Recognition of a bacterial DUF5680 protein by a nanobody

The target was a bacterial DUF5680 domain-containing protein. The site approached by the binder, a 124-residue nanobody, combined the target's N-terminus and adjoining helix, hydrophobic strand residues, and a charged C-terminal tail.

Target sequence: MKGLRDFLLESNRAGYAGGDEKTWTREDDRSWTITFEDGAWKSHDNFFGGEPYGGRTVVFLAGIPVWMLVYYGWVDKSADPAKLYAVLKNALKRMPAEAPYRGPGRYEEDPFVYANTWEGALERFSGREEILEGSSLVYRADYAGGWVDKREAV

Starting nanobody sequence: QVQLVESGGGLVQAGGSLRLSCAASERTLSILGRGWFRQAPGKEREFVAAISRRGGKTDYADSVKGRFTISRDNNKNTISLQMNSLKPEDTAVYYCAAFRYSDTDYNSDIKFHWGQGTQVTVSS

Structure prediction before any mutation:
Amino acid sequence: MKGLRDFLLESNRAGYAGGDEKTWTREDDRSWTITFEDGAWKSHDNFFGGEPYGGRTVVFLAGIPVWMLVYYGWVDKSADPAKLYAVLKNALKRMPAEAPYRGPGRYEEDPFVYANTWEGALERFSGREEILEGSSLVYRADYAGGWVDKREAV
Amino acid sequence: QVQLVESGGGLVQAGGSLRLSCAASERTLSILGRGWFRQAPGKEREFVAAISRRGGKTDYADSVKGRFTISRDNNKNTISLQMNSLKPEDTAVYYCAAFRYSDTDYNSDIKFHWGQGTQVTVSS
């Protein structure tokens, strides 16, 4: 049986970064929902927007919410959101096992450099990812997350 | 270290019922929940049912909803799976599981503990 870390890596490959947008659900509130499940594991990612954007992922084990990630990102006015989001998707596809939150610490796709810095671990973390074009900051997102319901789970 | 022991398996005719039980060797506050998985010959282990630590949440695979019921006993050391309206496709080895937050630093993750399994055979 896979643990949370392995499920996050698997879910990432099936979700925003690597999945099929035809499986996304458009909600009445104009958000998008992406779900994925494997056995007792389920993920529910709900987000608003093109640019800027924000949302959250909750992971359930056996119907119990156990983990979440919240995020908010933007693309600088000087840059094309579609182009930057394509770079972002490529970075997210390279999610590192040691920090399965967003993309790797560094990913280069000339002229862009993606960088991701985080603190903490799966139980409680926060981080920031950025894309630079040369020396210019053209994208940033902030995120945070961790376990939920650890002490007061129903 | 958690040890899980299943009981209640056996042979039953289609349409019949069985009740599985799973006893845990110890209880900790770090256990999120417990459940049942099953594995038929040549197939991967699949989720059947789960119940949260306090019993407030249950979840079932679609294939068993309405037929199987998971529950906890009063002392909280034992979970049970009531299996009604059994079908030949329910034939499998049924495994008890417990899952908890891992506190090991580098790999803060959820750990699974498994029983040795109990055979359920449903004849047509």

Residues are numbered sequentially along each chain, without an antibody numbering scheme. Initially, the binder's CDR2 lay against target A62 to I64 and V154, its framework met target M1 and A40, and its CDR3 covered target residues including L4, W41, L61 and W147. All structures and binding outcomes were computed, and none was measured. Each mutant carried substitutions in the binder and was compared with its parent sequence, the best design up to that point.

1. The first mutant combined S52→Y, G55→K, G56→P and Y101→H. S52 had rested on target I64, both glycines had grazed target V154, and Y101 had contacted target W147 and K150 while hydrogen-bonding to the backbone of V66 and V148. In the computational screen, the set was predicted to weaken binding. No reliable pose emerged, so crowding of CDR2 and loss of the tyrosine's reach remained only possible causes.

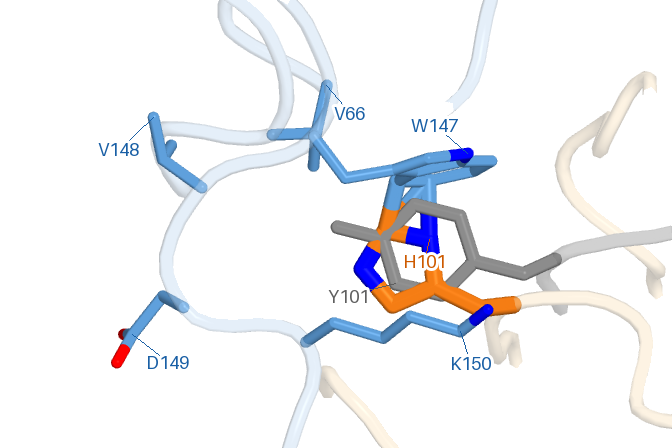
Y101→H beside target V66, W147, V148, D149 and K150, with the old side chain gray, the new one orange and target residues blue. In every panel, a dashed line is a polar contact in that particular model; the text counts only contacts that most of the models share.

2. R53→S and D103→Y replaced an arginine that had brushed target R151 and an aspartate that had formed a salt bridge with target K150. For this pair, the model expected binding to rise, and the mutant became the parent sequence. S53 met target V154, Y103 lay against target E123 and W147, and binder R54 moved from target V154 to R151, hydrogen-bonding to its backbone. Aromatic packing may have repaid the lost salt bridge, or removing the arginine may have eased repulsion from the tail.

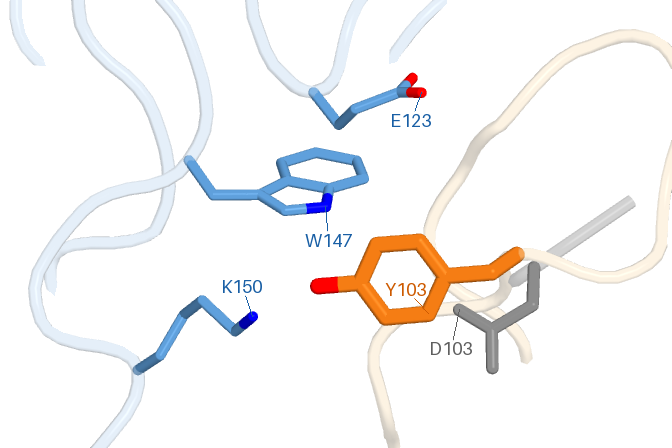
D103→Y with target E123, W147 and K150.

3. F99→Q and Y103→K altered two CDR3 rings, the first seated on target L61, A62 and I64, the second on target E123 and W147. Against the target, this mutant was predicted to perform far worse than the parent sequence. It could not be placed with confidence. Flexible polar side chains were probably poor replacements for rings covering largely nonpolar surface.

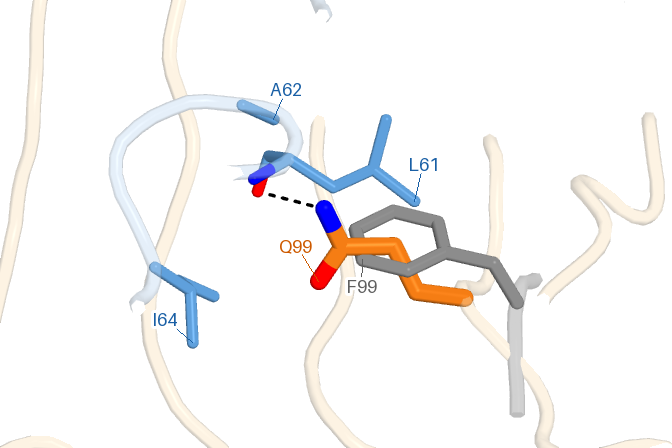
F99→Q with target L61, A62 and I64.

4. F99→I and Y103→N changed the same residues, again from their positions on the target's L61 and W147 patches. The mutant was modelled as engaging the target much less strongly than the parent sequence did, and its pose was uncertain. Since isoleucine is also hydrophobic, the result suggested that ring shape mattered at position 99, that losing Y103 was costly, or both.

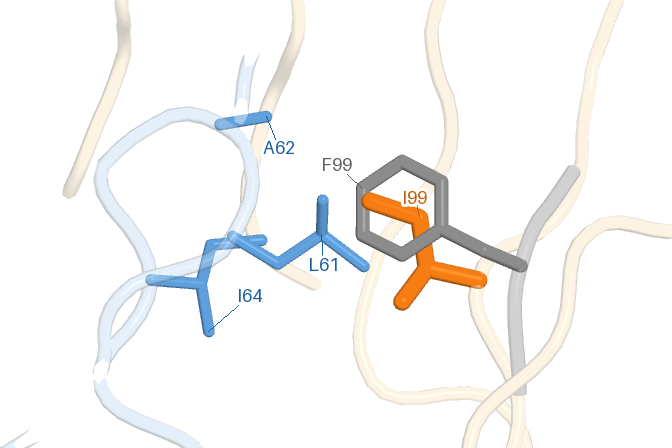
F99→I with target L61, A62 and I64.

5. S53→I and F112→W enlarged a serine touching target V154 and a phenylalanine touching target M1 and L61. In this mutant, predicted recognition of the target was poorer than in the parent sequence. No dependable structure was obtained, though either larger side chain might have exceeded the available room.

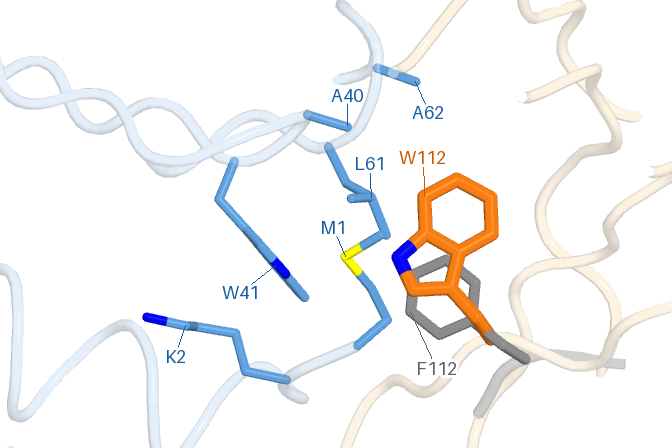
F112→W with target M1, K2, A40, W41, L61 and A62.

6. S52→H was paired with Y101→D. The serine had contacted target I64, while the tyrosine had lain against target V66, W147 and K150 and hydrogen-bonded to the target backbone. The screen predicted that the pair would weaken binding greatly, and it gave no trustworthy pose. A short carboxylate seemed unlikely to span the tyrosine's surface, and histidine may have crowded position 52.

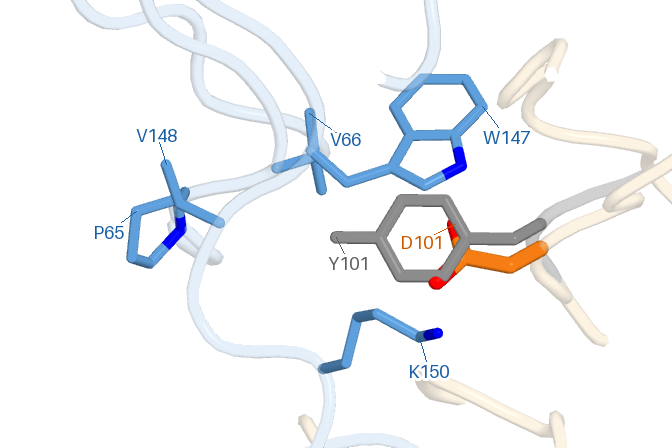
Y101→D, laid onto the parent sequence's pose, with target P65, V66, W147, V148 and K150.

7. L32→I in CDR1 and K57→Y in CDR2 replaced residues touching target A153 and P65, respectively. The model expected binding to rise sharply, and both substitutions were carried forward. I32 settled on target I64 and V66. Y57 lay against target I64, P65, D149 and E152 and hydrogen-bonded to D149, while the backbone of binder G56 gained a hydrogen bond to target E152. Tyrosine plausibly suited this boundary by offering a ring to the hydrophobic strand and a hydroxyl to the acidic tail, although its contribution could not be separated from that of I32.

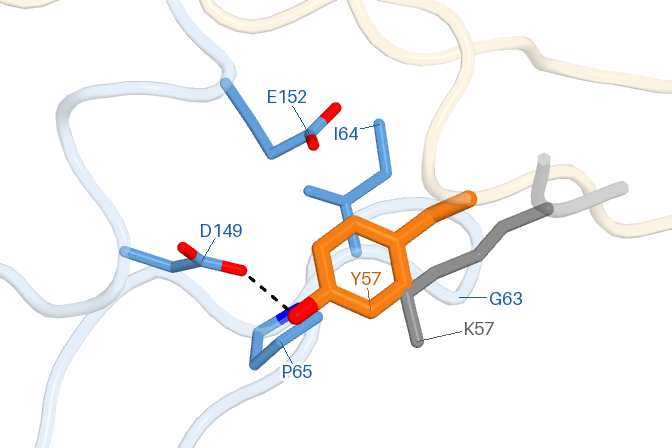
K57→Y with target G63, I64, P65, D149 and E152.

8. I31→H accompanied F112→S. I31 had shared a backbone hydrogen bond with target V154, and F112 had nestled among target M1, W41 and L61. The mutant's computed performance was far worse than that of the parent sequence, and no convincing pose was found. Serine probably left the hydrophobic cluster uncovered, though histidine may also have disturbed CDR1.

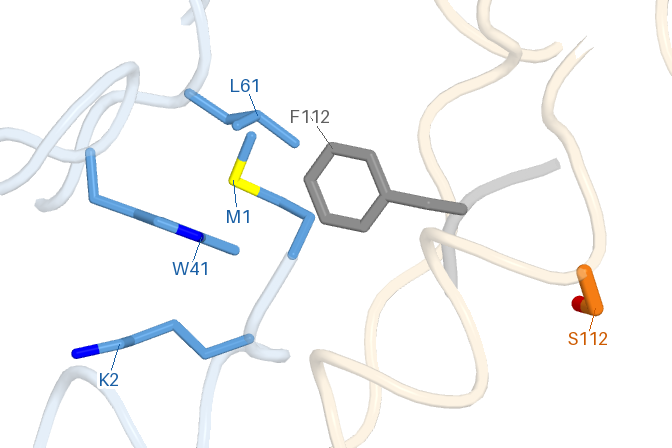
F112→S, laid onto the parent sequence's pose, with target M1, K2, W41 and L61.

9. T28→D, S52→K, D109→Q and F112→V were made together. On the target, T28 had grazed V154, S52 had touched I64 and hydrogen-bonded to E152, D109 had hydrogen-bonded to the backbone of L4 and R5, and F112 had covered M1, W41 and L61. The mutant was predicted to engage the target far less strongly than the parent sequence did. K52 formed a salt bridge with target D149, but Q109 lay on target L4, L122 and W147 without the backbone bonds, and V112 scarcely reached target M1. Binder I32 also left the target strand. These losses apparently outweighed the new ion pair.

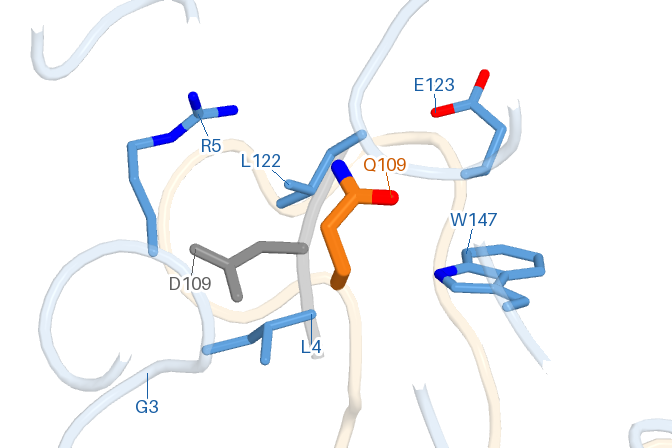
D109→Q with target G3, L4, R5, L122, E123 and W147.

10. Y57→W and F99→M replaced the tyrosine bridging the target's strand and tail and the phenylalanine on target L61 and A62. Modelled recognition was much poorer than in the parent sequence. M99 kept the same partners, whereas W57 only skimmed target G63 and I64 and made no hydrogen bond to D149. This pointed to a poorly fitting indole at position 57, without excluding a cost from methionine.

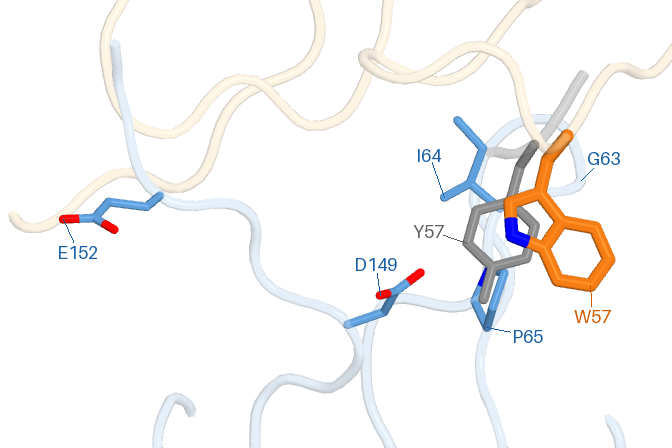
Y57→W with target G63, I64, P65, D149 and E152.

11. R100→E, Y101→R, S102→D and S108→P all fell in CDR3. R100 and S102 had lacked stable target contacts, Y101 had touched target W147, K150 and A153, and S108 had hydrogen-bonded to target E123 and, through its backbone, to target R5. In the screen, the set was predicted to strengthen binding, and it was retained. R101 still lay against target W147 and K150, and P108 kept the bond to target R5 while contacting A121 and E123. Arginine's length may have preserved packing that histidine and aspartate could not, and proline may have stiffened the loop, but no substitution could be credited alone.

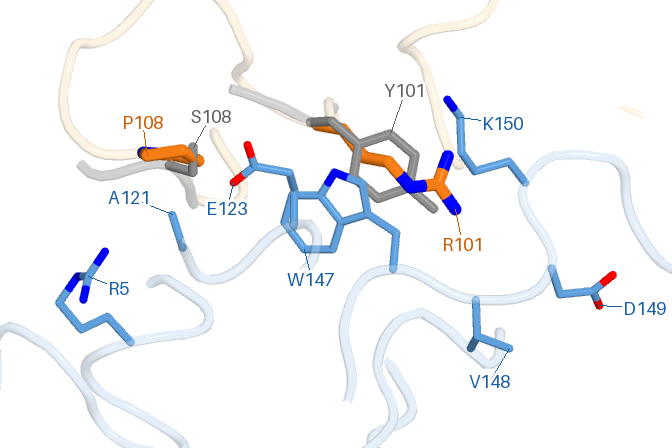
S108→P and Y101→R with target R5, A121, E123, W147, V148, D149 and K150.

12. L29→E and N107→E replaced a leucine with no persistent target contact and an asparagine hydrogen-bonded to target R5. The model expected binding to fall steeply. Despite its complementary charge, E107 hardly touched target R5, and E29 found no partner. Binder R54 and R101 gained salt bridges with target D149, but binder S52 and S53 lost their hydrogen bonds to target E152, suggesting an unfavorable rearrangement around the tail.

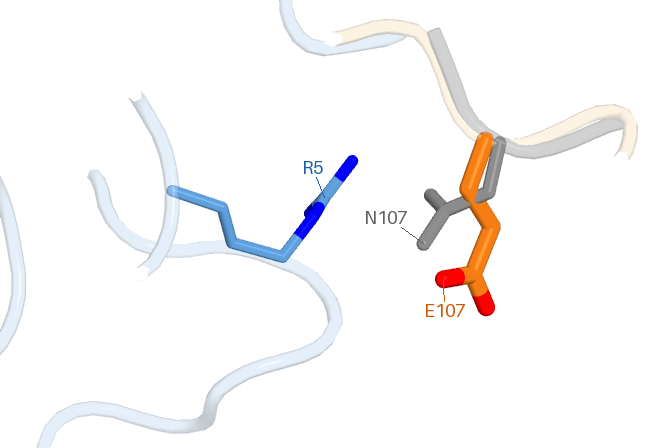
N107→E with target R5.

13. L29→E was next combined with T104→S, at positions where neither old residue had steadily touched the target. This mutant was predicted to perform worse than the parent sequence. The new residues also stayed clear of the target, yet binder S52 and S53 again lost their bonds to target E152, and binder I32 left target I64. The recurrence hinted at an indirect effect of E29 on loop conformation.

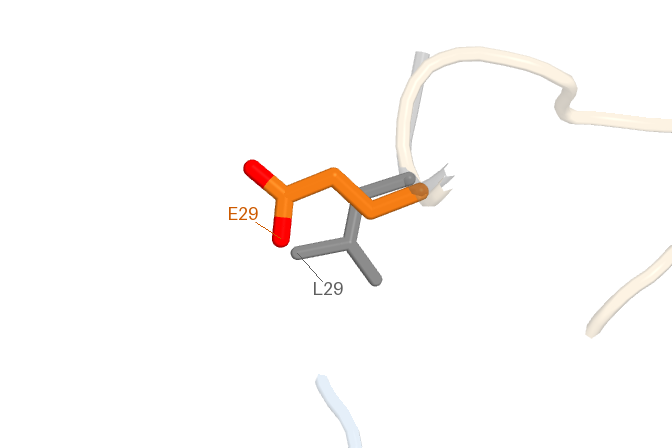
L29→E, with no target residue near enough to be drawn.

14. T104→S and N107→E changed the noncontacting threonine and the asparagine bonded to target R5. In the model, the mutant engaged the target less strongly than the parent sequence did. S104 made no lasting contact, and E107 again only brushed target R5. The three overlapping pairs were consistent with separate, accumulating costs from the two glutamates, although neither was tested alone.

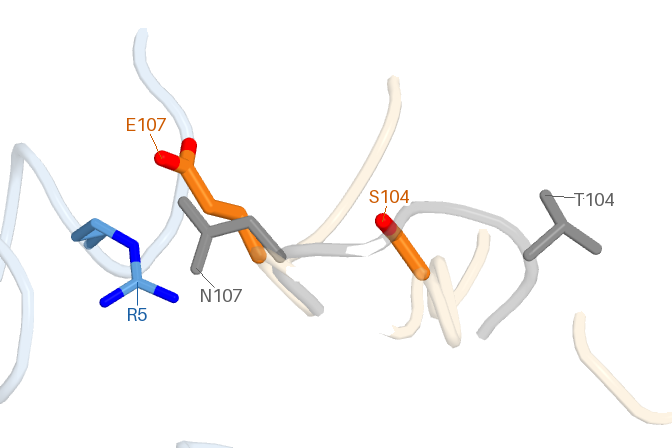
N107→E and T104→S with target R5.

15. D105→A and N107→F replaced an aspartate without a regular target partner and the same asparagine at target R5. Predicted recognition was poorer than in the parent sequence. A105 remained unengaged, while F107 leaned on target R5 and E98 without a hydrogen bond. As with glutamate, the replacement seemed unable to reproduce asparagine's polar fit.

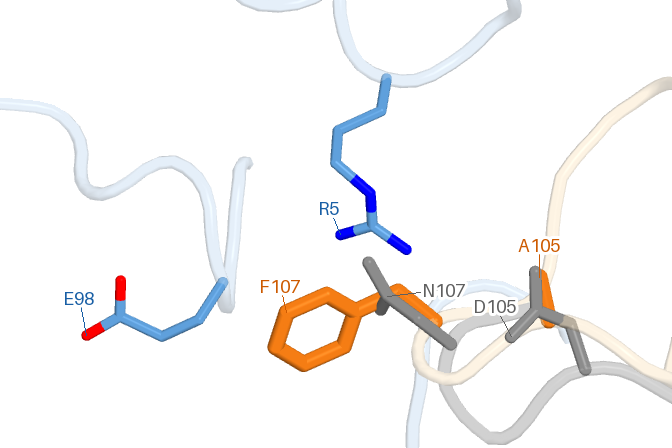
N107→F and D105→A with target R5 and E98.

16. D59→W and P108→W replaced an aspartate on target A62 and G63 and the proline beside target R5, A121 and E123. The screen predicted that the pair would weaken binding greatly. W59 kept the same neighbors, while W108 contacted target L122, E123 and W147, and its backbone hydrogen bond switched from target R5 to W147. Binder Y57 lost target I64 and P65, and binder I32 lost target V66, suggesting that the added bulk had displaced the binder from the strand.

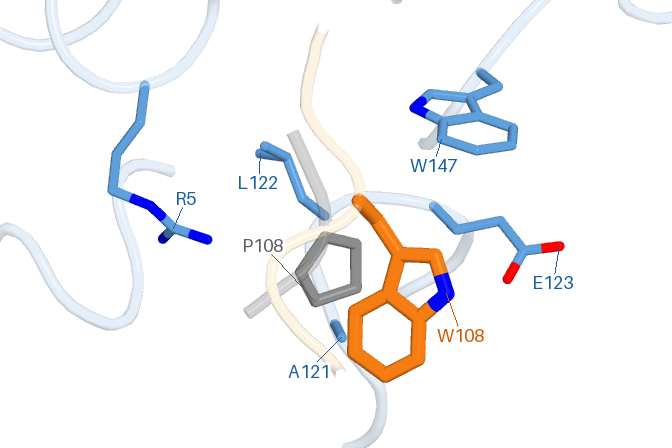
P108→W with target R5, A121, L122, E123 and W147.

The best design overall was mutant 11, which carried L32→I, R53→S, K57→Y, R100→E, Y101→R, S102→D, D103→Y and S108→P. It was predicted to bind far better than the starting nanobody, with moderate confidence in the modelled interface.

Final nanobody sequence: QVQLVESGGGLVQAGGSLRLSCAASERTLSIIGRGWFRQAPGKEREFVAAISSRGGYTDYADSVKGRFTISRDNNKNTISLQMNSLKPEDTAVYYCAAFERDYTDYNPDIKFHWGQGTQVTVSS

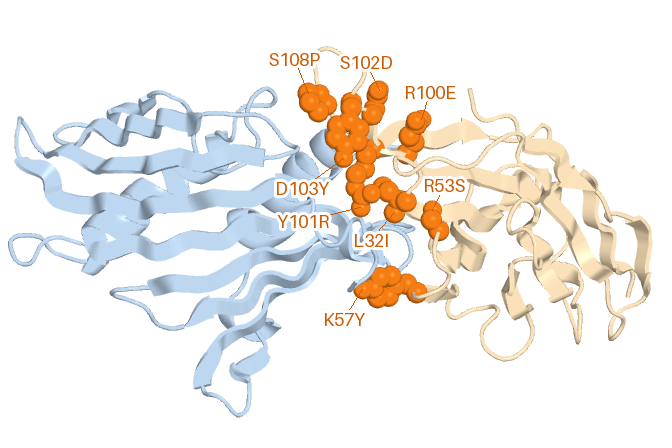
The final complex, with the target pale blue, the binder pale orange and side chains that differ from the start shown as orange spheres.

Because substitutions came in groups, preferences at single positions remained inferences. The predictions favored a binder that covered the target's hydrophobic surface with well-fitted nonpolar side chains: I32 on target I64 and V66, F99 on target L61 and A62, I110 on target L4, W41, V66 and W147, and F112 on target M1, W41 and L61. They also favored tyrosine at binder position 57 between strand and tail, a long or aromatic side chain at 101 and tyrosine at 103 against target W147, and a compact residue at 108.

Around this core, the favored design used small polar groups, with binder S52 and the CDR2 backbone bonding to target E152, binder N107 to target R5, and binder D109 to the backbone of target L4 and R5. The predictions disfavored combinations that added bulk at binder positions 52 or 108, replaced Y57, F99, N107 or F112, shortened residue 101, or placed glutamate at 29. New salt bridges to target D149 did not compensate when established packing and hydrogen bonds were lost.